# Side-chain swaps along two strands of a Gemmatimonadota protein

The binder covered a largely nonpolar surface formed by two stretches of strand and their neighboring loops, rich in alanine and valine and with exposed backbone available for hydrogen bonding. That surface belonged to a gamma-butyrobetaine hydroxylase-like N-terminal domain-containing protein from unclassified Gemmatimonadota, of which the sequence may be one domain.

Target: MATKPVPLEVTRANQCDVRIRWSDGHDAVYPAPYLRERCPCAICQKADSPEHAGVQLLAIAAVGQYAIQLAWSDGHAAGVYSYDYLRGICPCSQCATES

Starting minibinder, 81 residues: QFSYSEDDYEYLLKNAKLGKPEKYEFPDGKIYTKYTFTLKDKKGKEFIATYYTDDEDDLKKGTNVWVPIDGNKQRLMRIAN

Predicted complex (target, then binder):
Amino acid sequence: MATKPVPLEVTRANQCDVRIRWSDGHDAVYPAPYLRERCPCAICQKADSPEHAGVQLLAIAAVGQYAIQLAWSDGHAAGVYSYDYLRGICPCSQCATES
Amino acid sequence: QFSYSEDDYEYLLKNAKLGKPEKYEFPDGKIYTKYTFTLKDKKGKEFIATYYTDDEDDLKKGTNVWVPIDGNKQRLMRIAN
């Protein structure tokens, strides 16, 4: 049985983007506004999204063994991104193509 | 550029100091227990790793924390007890 991919390394590319190197060898760059726009928290799902241009990732914290919490330069820190969710929105060409 | 080896991670785990846990409410109202680890590498550099959980058994079975490795780069490290 294949294990689910987990992130091994997270890097703040250009201080605006998040690069994740996955345990299965995938390597993806998530633009910071991309992740911020897709924040799964209830506040963001309910509200009109403000502009996220220029937003920077300030901090990453682990949440259980299944997710990370991302804190943003605009003061928003309520987003808990599961590894499954991050993989599902992975923008790399390999993940975007169904095999 | 500097990369941590497995021996470096073992050293961090051996020297990690667990701070007092506290309840932490995220801005959307969700409440977690916040654990803070003070880590020290072989060169004496200290840094803080934060772990949130709603299941304290996760800490006993091991936790994932993010450890600086190169400026703004962070690596997931598993702390097991």

Every structure and every effect on binding came from a predictive model's assessment of the interface, and none was measured.

At the start, the binder's third strand paired with the backbone of target Ala62 and Gly64, and its fifth with target Leu8 and Val10. Each variant made two swaps in the binder and was compared with the incumbent, the best design up to that point.

## The central strands

The first variant combined p.Asn64Tyr and p.Trp66Ile. Binder Asn64 had grazed target Ala62 and Gln65, while Trp66 had spread over a patch including target Pro7, Val10, Ile60 and Ile68. It scored level with the start and was set aside. Ile66 reached only target Ile60 and Ala61, and Tyr64 leaned on target Gln65, so gains and losses may have canceled.

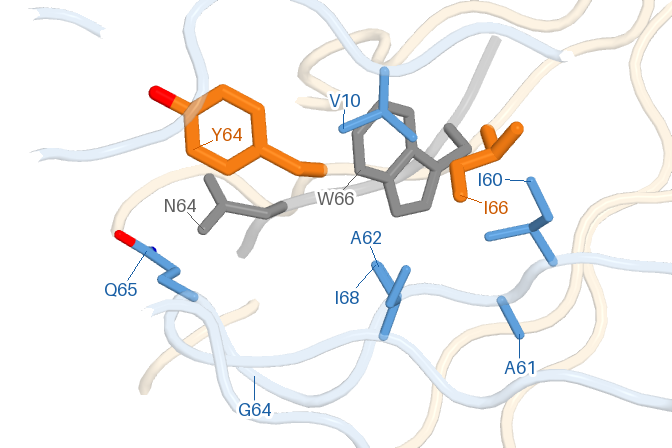
Swaps p.Trp66Ile and p.Asn64Tyr near target Val10, Ile60, Ala61 and Gln65, with old side chains gray, new ones orange and target residues blue. Here and below, any dashes link polar atoms that lie close in one sampled model; the text follows the consensus of the predictions, so the two can differ.

Next came p.Phe26Met and p.Thr50Gln. Binder Phe26 had rested against target Gln69, Ala78 and Val80, and Thr50 against target Ala61. The result was a poorer predicted binder, which the model could not place reliably. Flexible side chains may have suited this surface less than a rigid ring and a strand-favoring threonine.

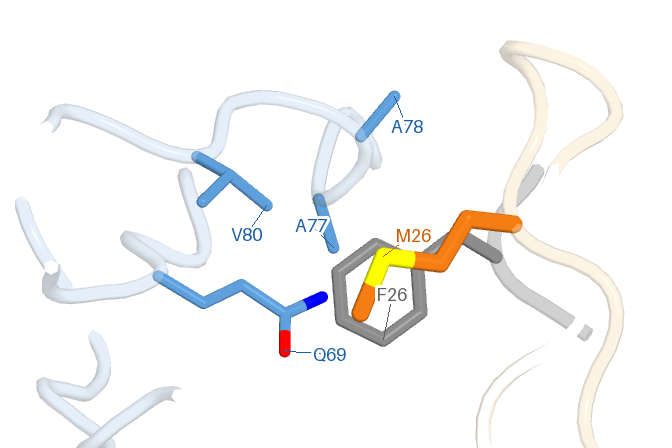
Swap p.Phe26Met beside target Gln69, Ala78 and Val80.

Another variant paired p.Trp66Phe, on the nonpolar patch, with p.Asn72Glu, where the binder's loop had brushed target Arg12 and Gln15. It was superior by the score and became the incumbent. Phe66 retained target Val10, Ile60, Ala61 and Ile68, and binder Leu76 gained backbone and side-chain contact with target Val10. Glu72 only skimmed target Arg12 and Asn14. The smaller ring may have let the fifth strand settle differently, though neither swap was tested alone.

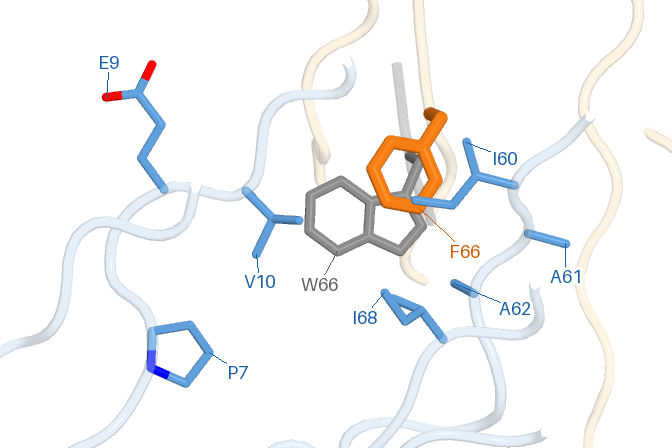
Swap p.Trp66Phe among target Pro7, Val10, Ile60, Ala61 and Ile68.

Swaps p.Phe26Tyr and p.Tyr52Gln altered two aromatics. Binder Phe26 had lain by target Val80, and Tyr52 had covered target Ala61, Val63 and Gln69 while its backbone bonded to target Ala62 and Gly64. This variant scored far below the incumbent, and no dependable complex emerged. Losing the ring over the paired strands, or adding a hydroxyl near valine, could have been responsible.

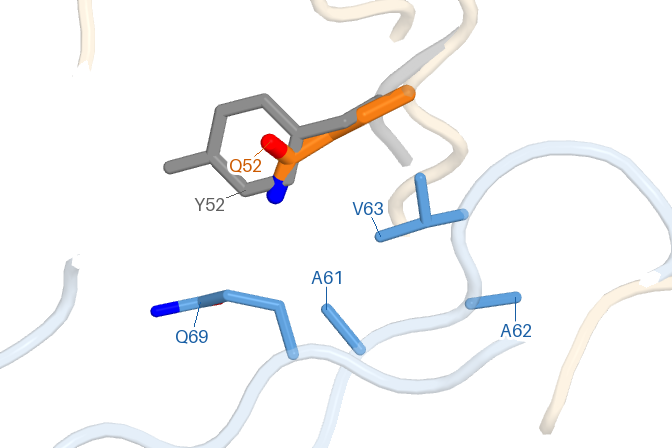
Swap p.Tyr52Gln beside target Ala61, Ala62, Val63 and Gln69.

The same two contacts were changed by p.Phe26Tyr with p.Tyr52His. By the model, this design was less likely to bind than the incumbent, and its placement was uncertain. The drop was smaller than with glutamine, hinting that a flat ring preserved part of tyrosine's role.

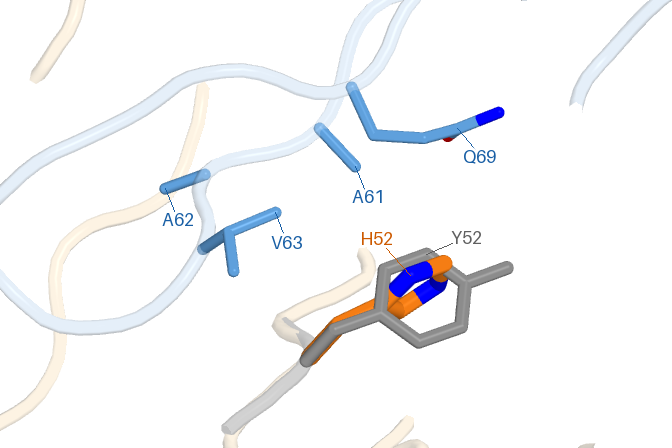
Swap p.Tyr52His beside target Ala61, Ala62, Val63 and Gln69.

In p.Tyr24Glu with p.Tyr51Phe, binder Tyr24 had made no lasting contact, and Tyr51 had lain over target Ala62 and Gly64. Predicted binding was essentially unchanged, so the incumbent stayed. Phe51 kept the same neighbors and Glu24 remained unengaged, suggesting that the hydroxyl at 51 was dispensable at this stage.

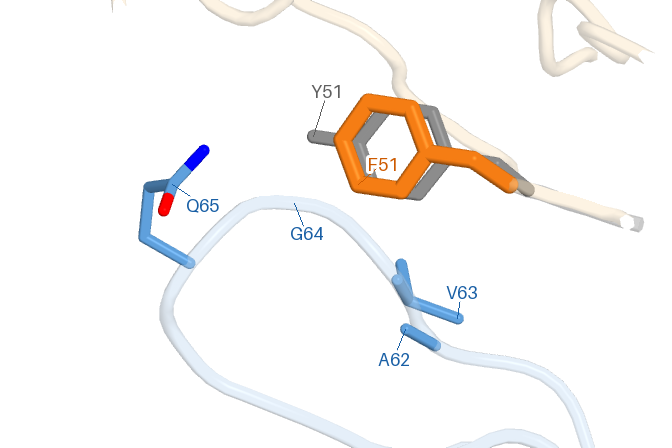
Swap p.Tyr51Phe near target Ala62, Gly64 and Gln65.

## The loops and strand edges

Swaps p.Pro27Gly and p.Gln74Leu replaced a binder proline that had touched target Ala78 and a glutamine that had bonded to target Arg12 through both backbone and side chain. The variant scored on a par with the incumbent and was not kept. Gly27 formed backbone bonds with target Ala42 and Ala78. Leu74 paired with target Val10, which binder Leu76 released, so contacts seemed to have been traded without net gain.

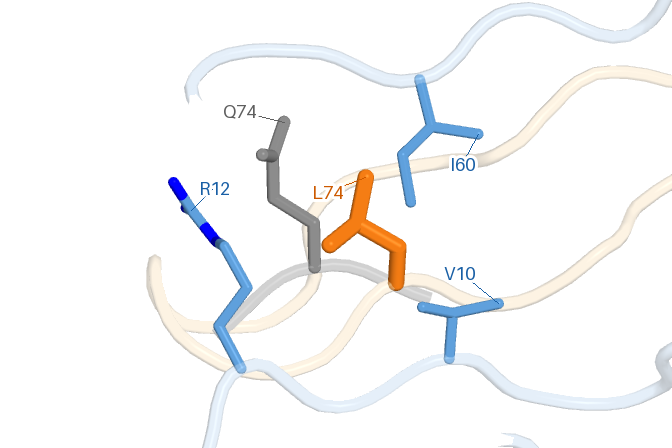
Swap p.Gln74Leu near target Val10, Arg12 and Ile60.

With p.Tyr52His and p.Phe66Tyr, the changes fell on the binder rings covering target Val63 and Ile60, respectively. The design was far inferior by the score and had no trustworthy binding geometry. His52 had already featured in a milder loss, so a hydroxyl on the nonpolar patch may have added a penalty, although the partner swaps differed.

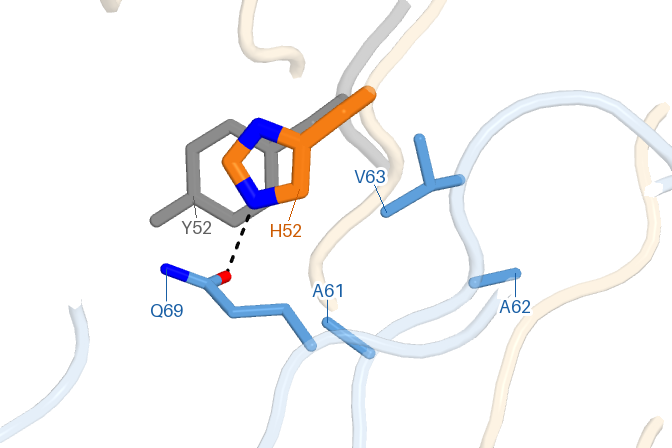
Swap p.Tyr52His with target Ala61, Val63 and Gln69.

Two acidic binder loop residues changed in p.Asp54Glu and p.Glu72Pro. Asp54 had been at the fringe of target Tyr66, and Glu72 at that of target Arg12 and Asn14. The model found binding about equally likely, and the incumbent stood. Glu54 hydrogen-bonded to target Tyr66 and Pro72 met target Asn14, but such peripheral additions apparently counted for little.

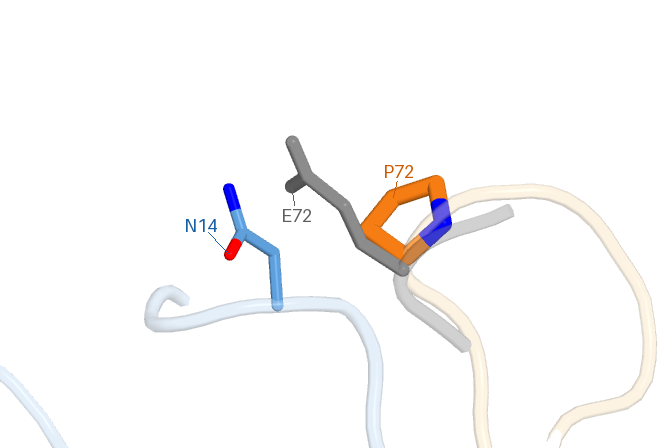
Swap p.Glu72Pro next to target Asn14.

On the binder's fifth strand, p.Lys73Thr and p.Gln74Trp replaced a lysine that had hardly reached target Arg12 and Ala13 and the glutamine bonded to target Arg12. This was a better predicted binder, and both swaps were carried forward. Trp74 paired with the backbone of target Val10 and laid its indole across target Val10, Leu57, Leu58, Ala59 and Ile60. Thr73 hydrogen-bonded to target Thr11, while binder residues 72 and 76 paired with target Arg12 and Leu8. Broad nonpolar burial and longer strand pairing plausibly worked together.

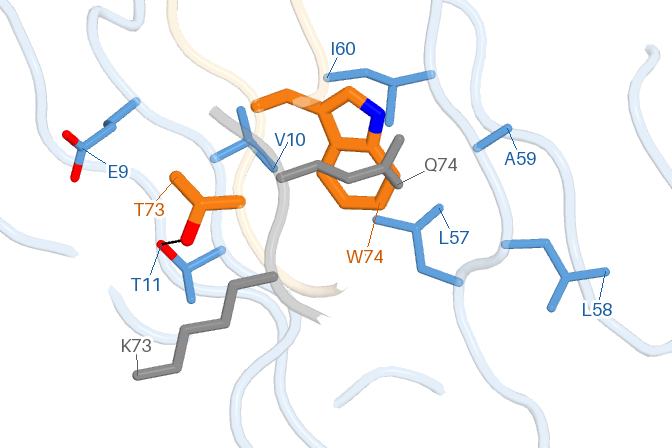
Swaps p.Gln74Trp and p.Lys73Thr near target Val10, Thr11, Leu57, Leu58 and Ile60.

Then p.Gly71Asp and p.Thr73Asn changed the binder glycine whose backbone had bonded to target Arg12 and the threonine bonded to target Thr11. The variant scored below the new incumbent. Both bonds survived, so the contacts did not explain the loss. The loop may have needed glycine's freedom, or the strand threonine's branching.

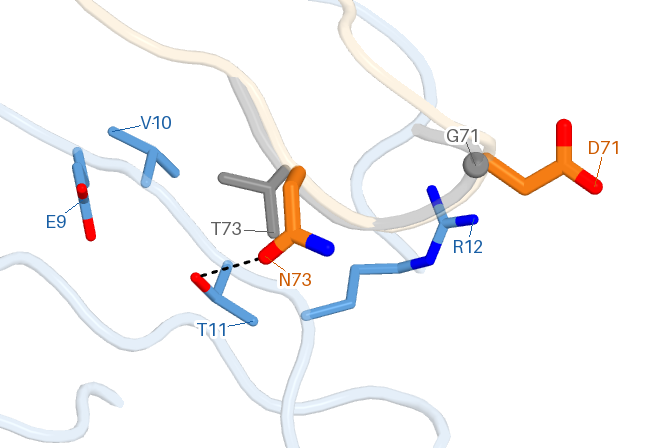
Swaps p.Thr73Asn and p.Gly71Asp along target Glu9, Val10, Thr11 and Arg12.

Swap p.Leu12Met, at a binder helix position with no persistent target contact, came with p.Glu72Asp, where glutamate had held target Arg12 only through the backbone. The model judged this design more likely to bind, making it the incumbent. Asp72 kept the backbone bond, nestled against the arginine and formed a salt bridge with it. The shorter acid probably positioned its charge better, though Met12, still away from the target, could have contributed indirectly.

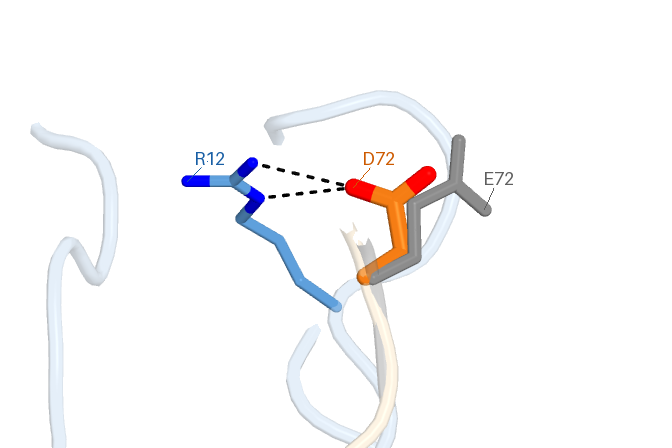
Swap p.Glu72Asp beside target Arg12.

## The aromatic contacts and their neighbors

Swaps p.Tyr52Leu and p.Phe66Trp were made where binder Tyr52 had covered target Ala61 and Val63, and Phe66 had met target Pro7, Ile60, Ala62 and Ile68. The pair proved inferior by the score. Leu52 preserved the backbone pairing but exchanged target Ala61 for Gln69. Trp66 added target Leu8, Glu9 and Val10 and a hydrogen bond to target Tyr83. A wider footprint thus did not ensure a better prediction, perhaps because it could not offset the missing ring at 52.

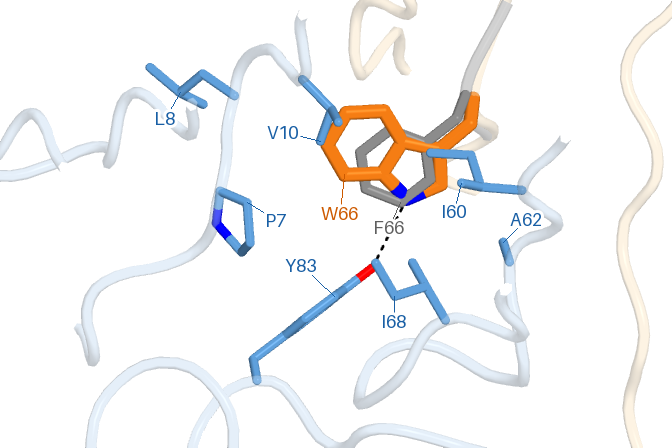
Swap p.Phe66Trp among target Pro7, Leu8, Val10, Ile60, Ile68 and Tyr83.

The same phenylalanine changed in p.Phe66Ile, alongside p.Thr73Lys, where binder Thr73 had come to rest against target Glu9. Predicted binding fell far below the incumbent's. Ile66 touched only target Ile60, Lys73 scarcely met target Arg12, and the binder's loop lost its backbone bonds and salt bridge to that arginine. Since Ile66 had been tolerated in the first variant, the damage may have depended on disrupting this newer loop arrangement.

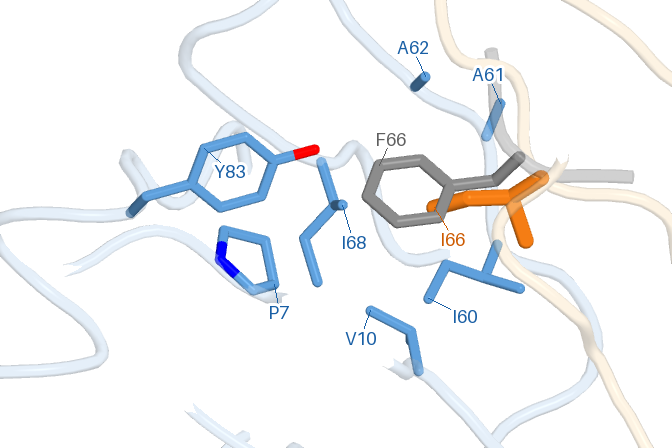
Swap p.Phe66Ile among target Pro7, Ile60, Ala62 and Ile68.

In p.Tyr32Trp with p.Tyr51Arg, binder Tyr32 had touched target Val63, while Tyr51 had covered target Ala62 and Gly64 and by then also bonded to target Gln65. The variant was a poorer predicted binder. Trp32 found no new partner. Arg51 kept target Ala62 and bonded to the backbone of target Gly64, but neither it nor binder Asn64 held target Gln65. A ring, whether tyrosine or phenylalanine, may have fitted this flat spot better.

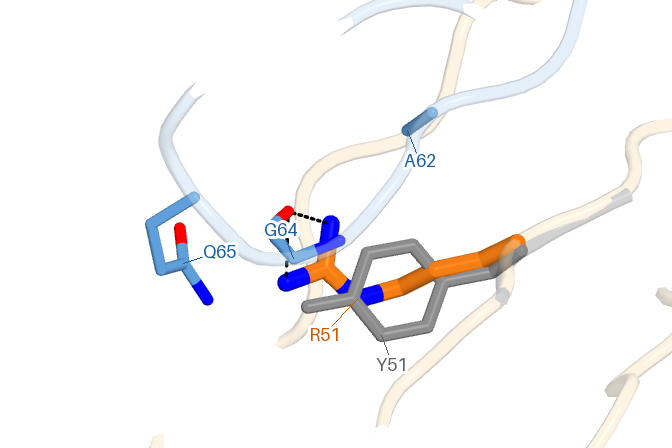
Swap p.Tyr51Arg near target Ala62, Gly64 and Gln65.

## Around target Arg12 and Gln65

Swaps p.Asp72Asn and p.Trp74Met replaced the binder's salt-bridge partner for target Arg12 and the indole spanning target Val10 and Leu57 to Ile60. By the model, binding became much less likely. Both backbone pairings persisted, but neutral Asn72 made no salt bridge and the Met74 side chain reached only target Ile60. Backbone pairing apparently could not make up for the lost charge and coverage.

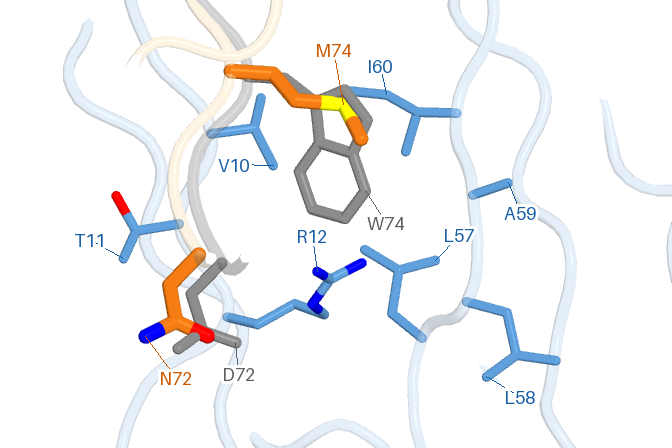
Swaps p.Trp74Met and p.Asp72Asn near target Val10, Arg12, Leu57, Leu58 and Ile60.

For p.Asn64Phe with p.Asp72Ser, binder Asn64 had hydrogen-bonded to target Gln65, and Asp72 had paired its charge with target Arg12. This design scored below the incumbent. Phe64 merely grazed target Ala62 and Gln65, and Ser72 stayed against the arginine without a salt bridge. Either lost polar interaction could have mattered.

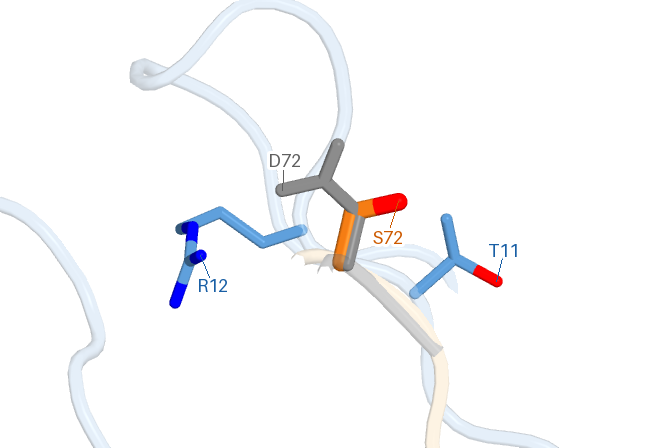
Swap p.Asp72Ser beside target Thr11 and Arg12.

Swaps p.Gln1Ser and p.Thr63Val changed the binder's first residue, which had no stable contact, and a fourth-strand threonine just within reach of target Gln65. The variant was superior by the score and took over as incumbent. The contacts offered no explanation, since neither position engaged the target any further. Valine may have steadied the binder's own sheet.

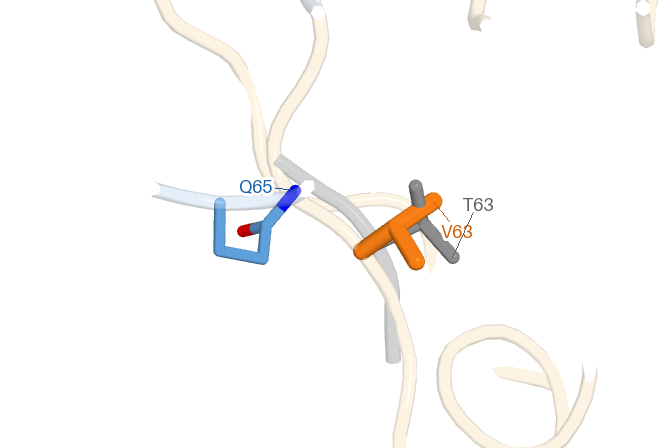
Swap p.Thr63Val near target Gln65.

Swap p.Asp58His, where a binder helix had skimmed target Gly64, accompanied p.Val63Thr, which restored threonine near target Gln65. The model rated this design less likely to bind. His58 made no consistent contact, Thr63 remained marginal, and binder Tyr51 lost its bond to target Gln65. That fitted a preference for valine at 63, without separating it from the helix change.

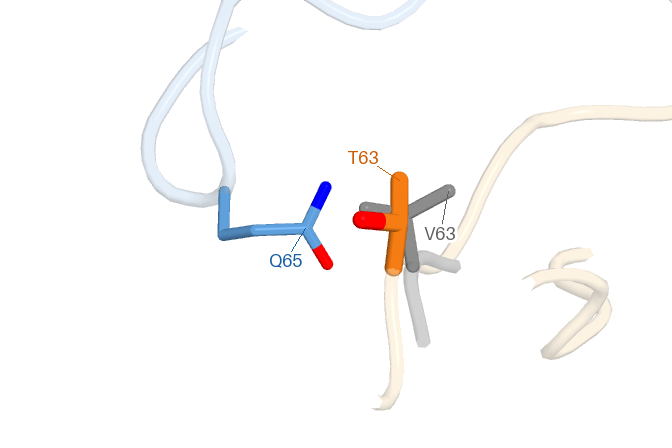
Swap p.Val63Thr near target Gln65.

## What the target surface favored

The best design overall was the incumbent established by p.Gln1Ser and p.Thr63Val. It also carried p.Leu12Met, p.Trp66Phe, p.Asn72Asp, p.Lys73Thr and p.Gln74Trp relative to the start. It was a far better predicted binder, with a confidently modelled interface.

Final design: SFSYSEDDYEYMLKNAKLGKPEKYEFPDGKIYTKYTFTLKDKKGKEFIATYYTDDEDDLKKGVNVFVPIDGDTWRLMRIAN

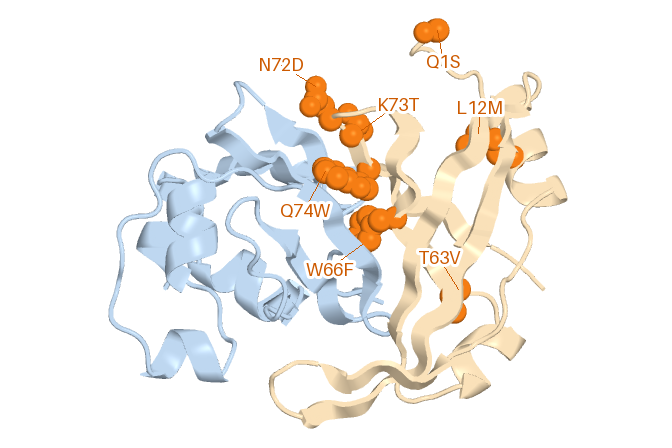
The final complex, with the target pale blue, the binder pale orange and side chains that differ from the start as orange spheres.

The predictions favored backbone pairing along both target strands, with binder Tyr52 meeting target Ala62 and Gly64, and binder residues 72, 74 and 76 meeting target Arg12, Val10 and Leu8. Around that framework they favored aromatic cover: Trp74 over target Val10 and Leu57 to Ile60, Phe66 over target Pro7, Ile60 and Ile68, Tyr52 over target Ala61 and Val63, Phe26 against target Val80, and a ring at 51 over target Ala62 and Gly64.

At the edges, they favored a short acid at binder position 72 for target Arg12, flanked by glycine at 71 and threonine at 73, and a hydrogen-bonding asparagine at 64 for target Gln65. Valine at 63 was preferred on less certain grounds.

Because swaps came in pairs, the cautions applied to combinations. The predictions argued against replacing Tyr52 or Trp74 with smaller side chains, adding hydroxyls to the rings at 26 and 66, putting arginine at 51, and removing the charge at 72 once its salt bridge had formed.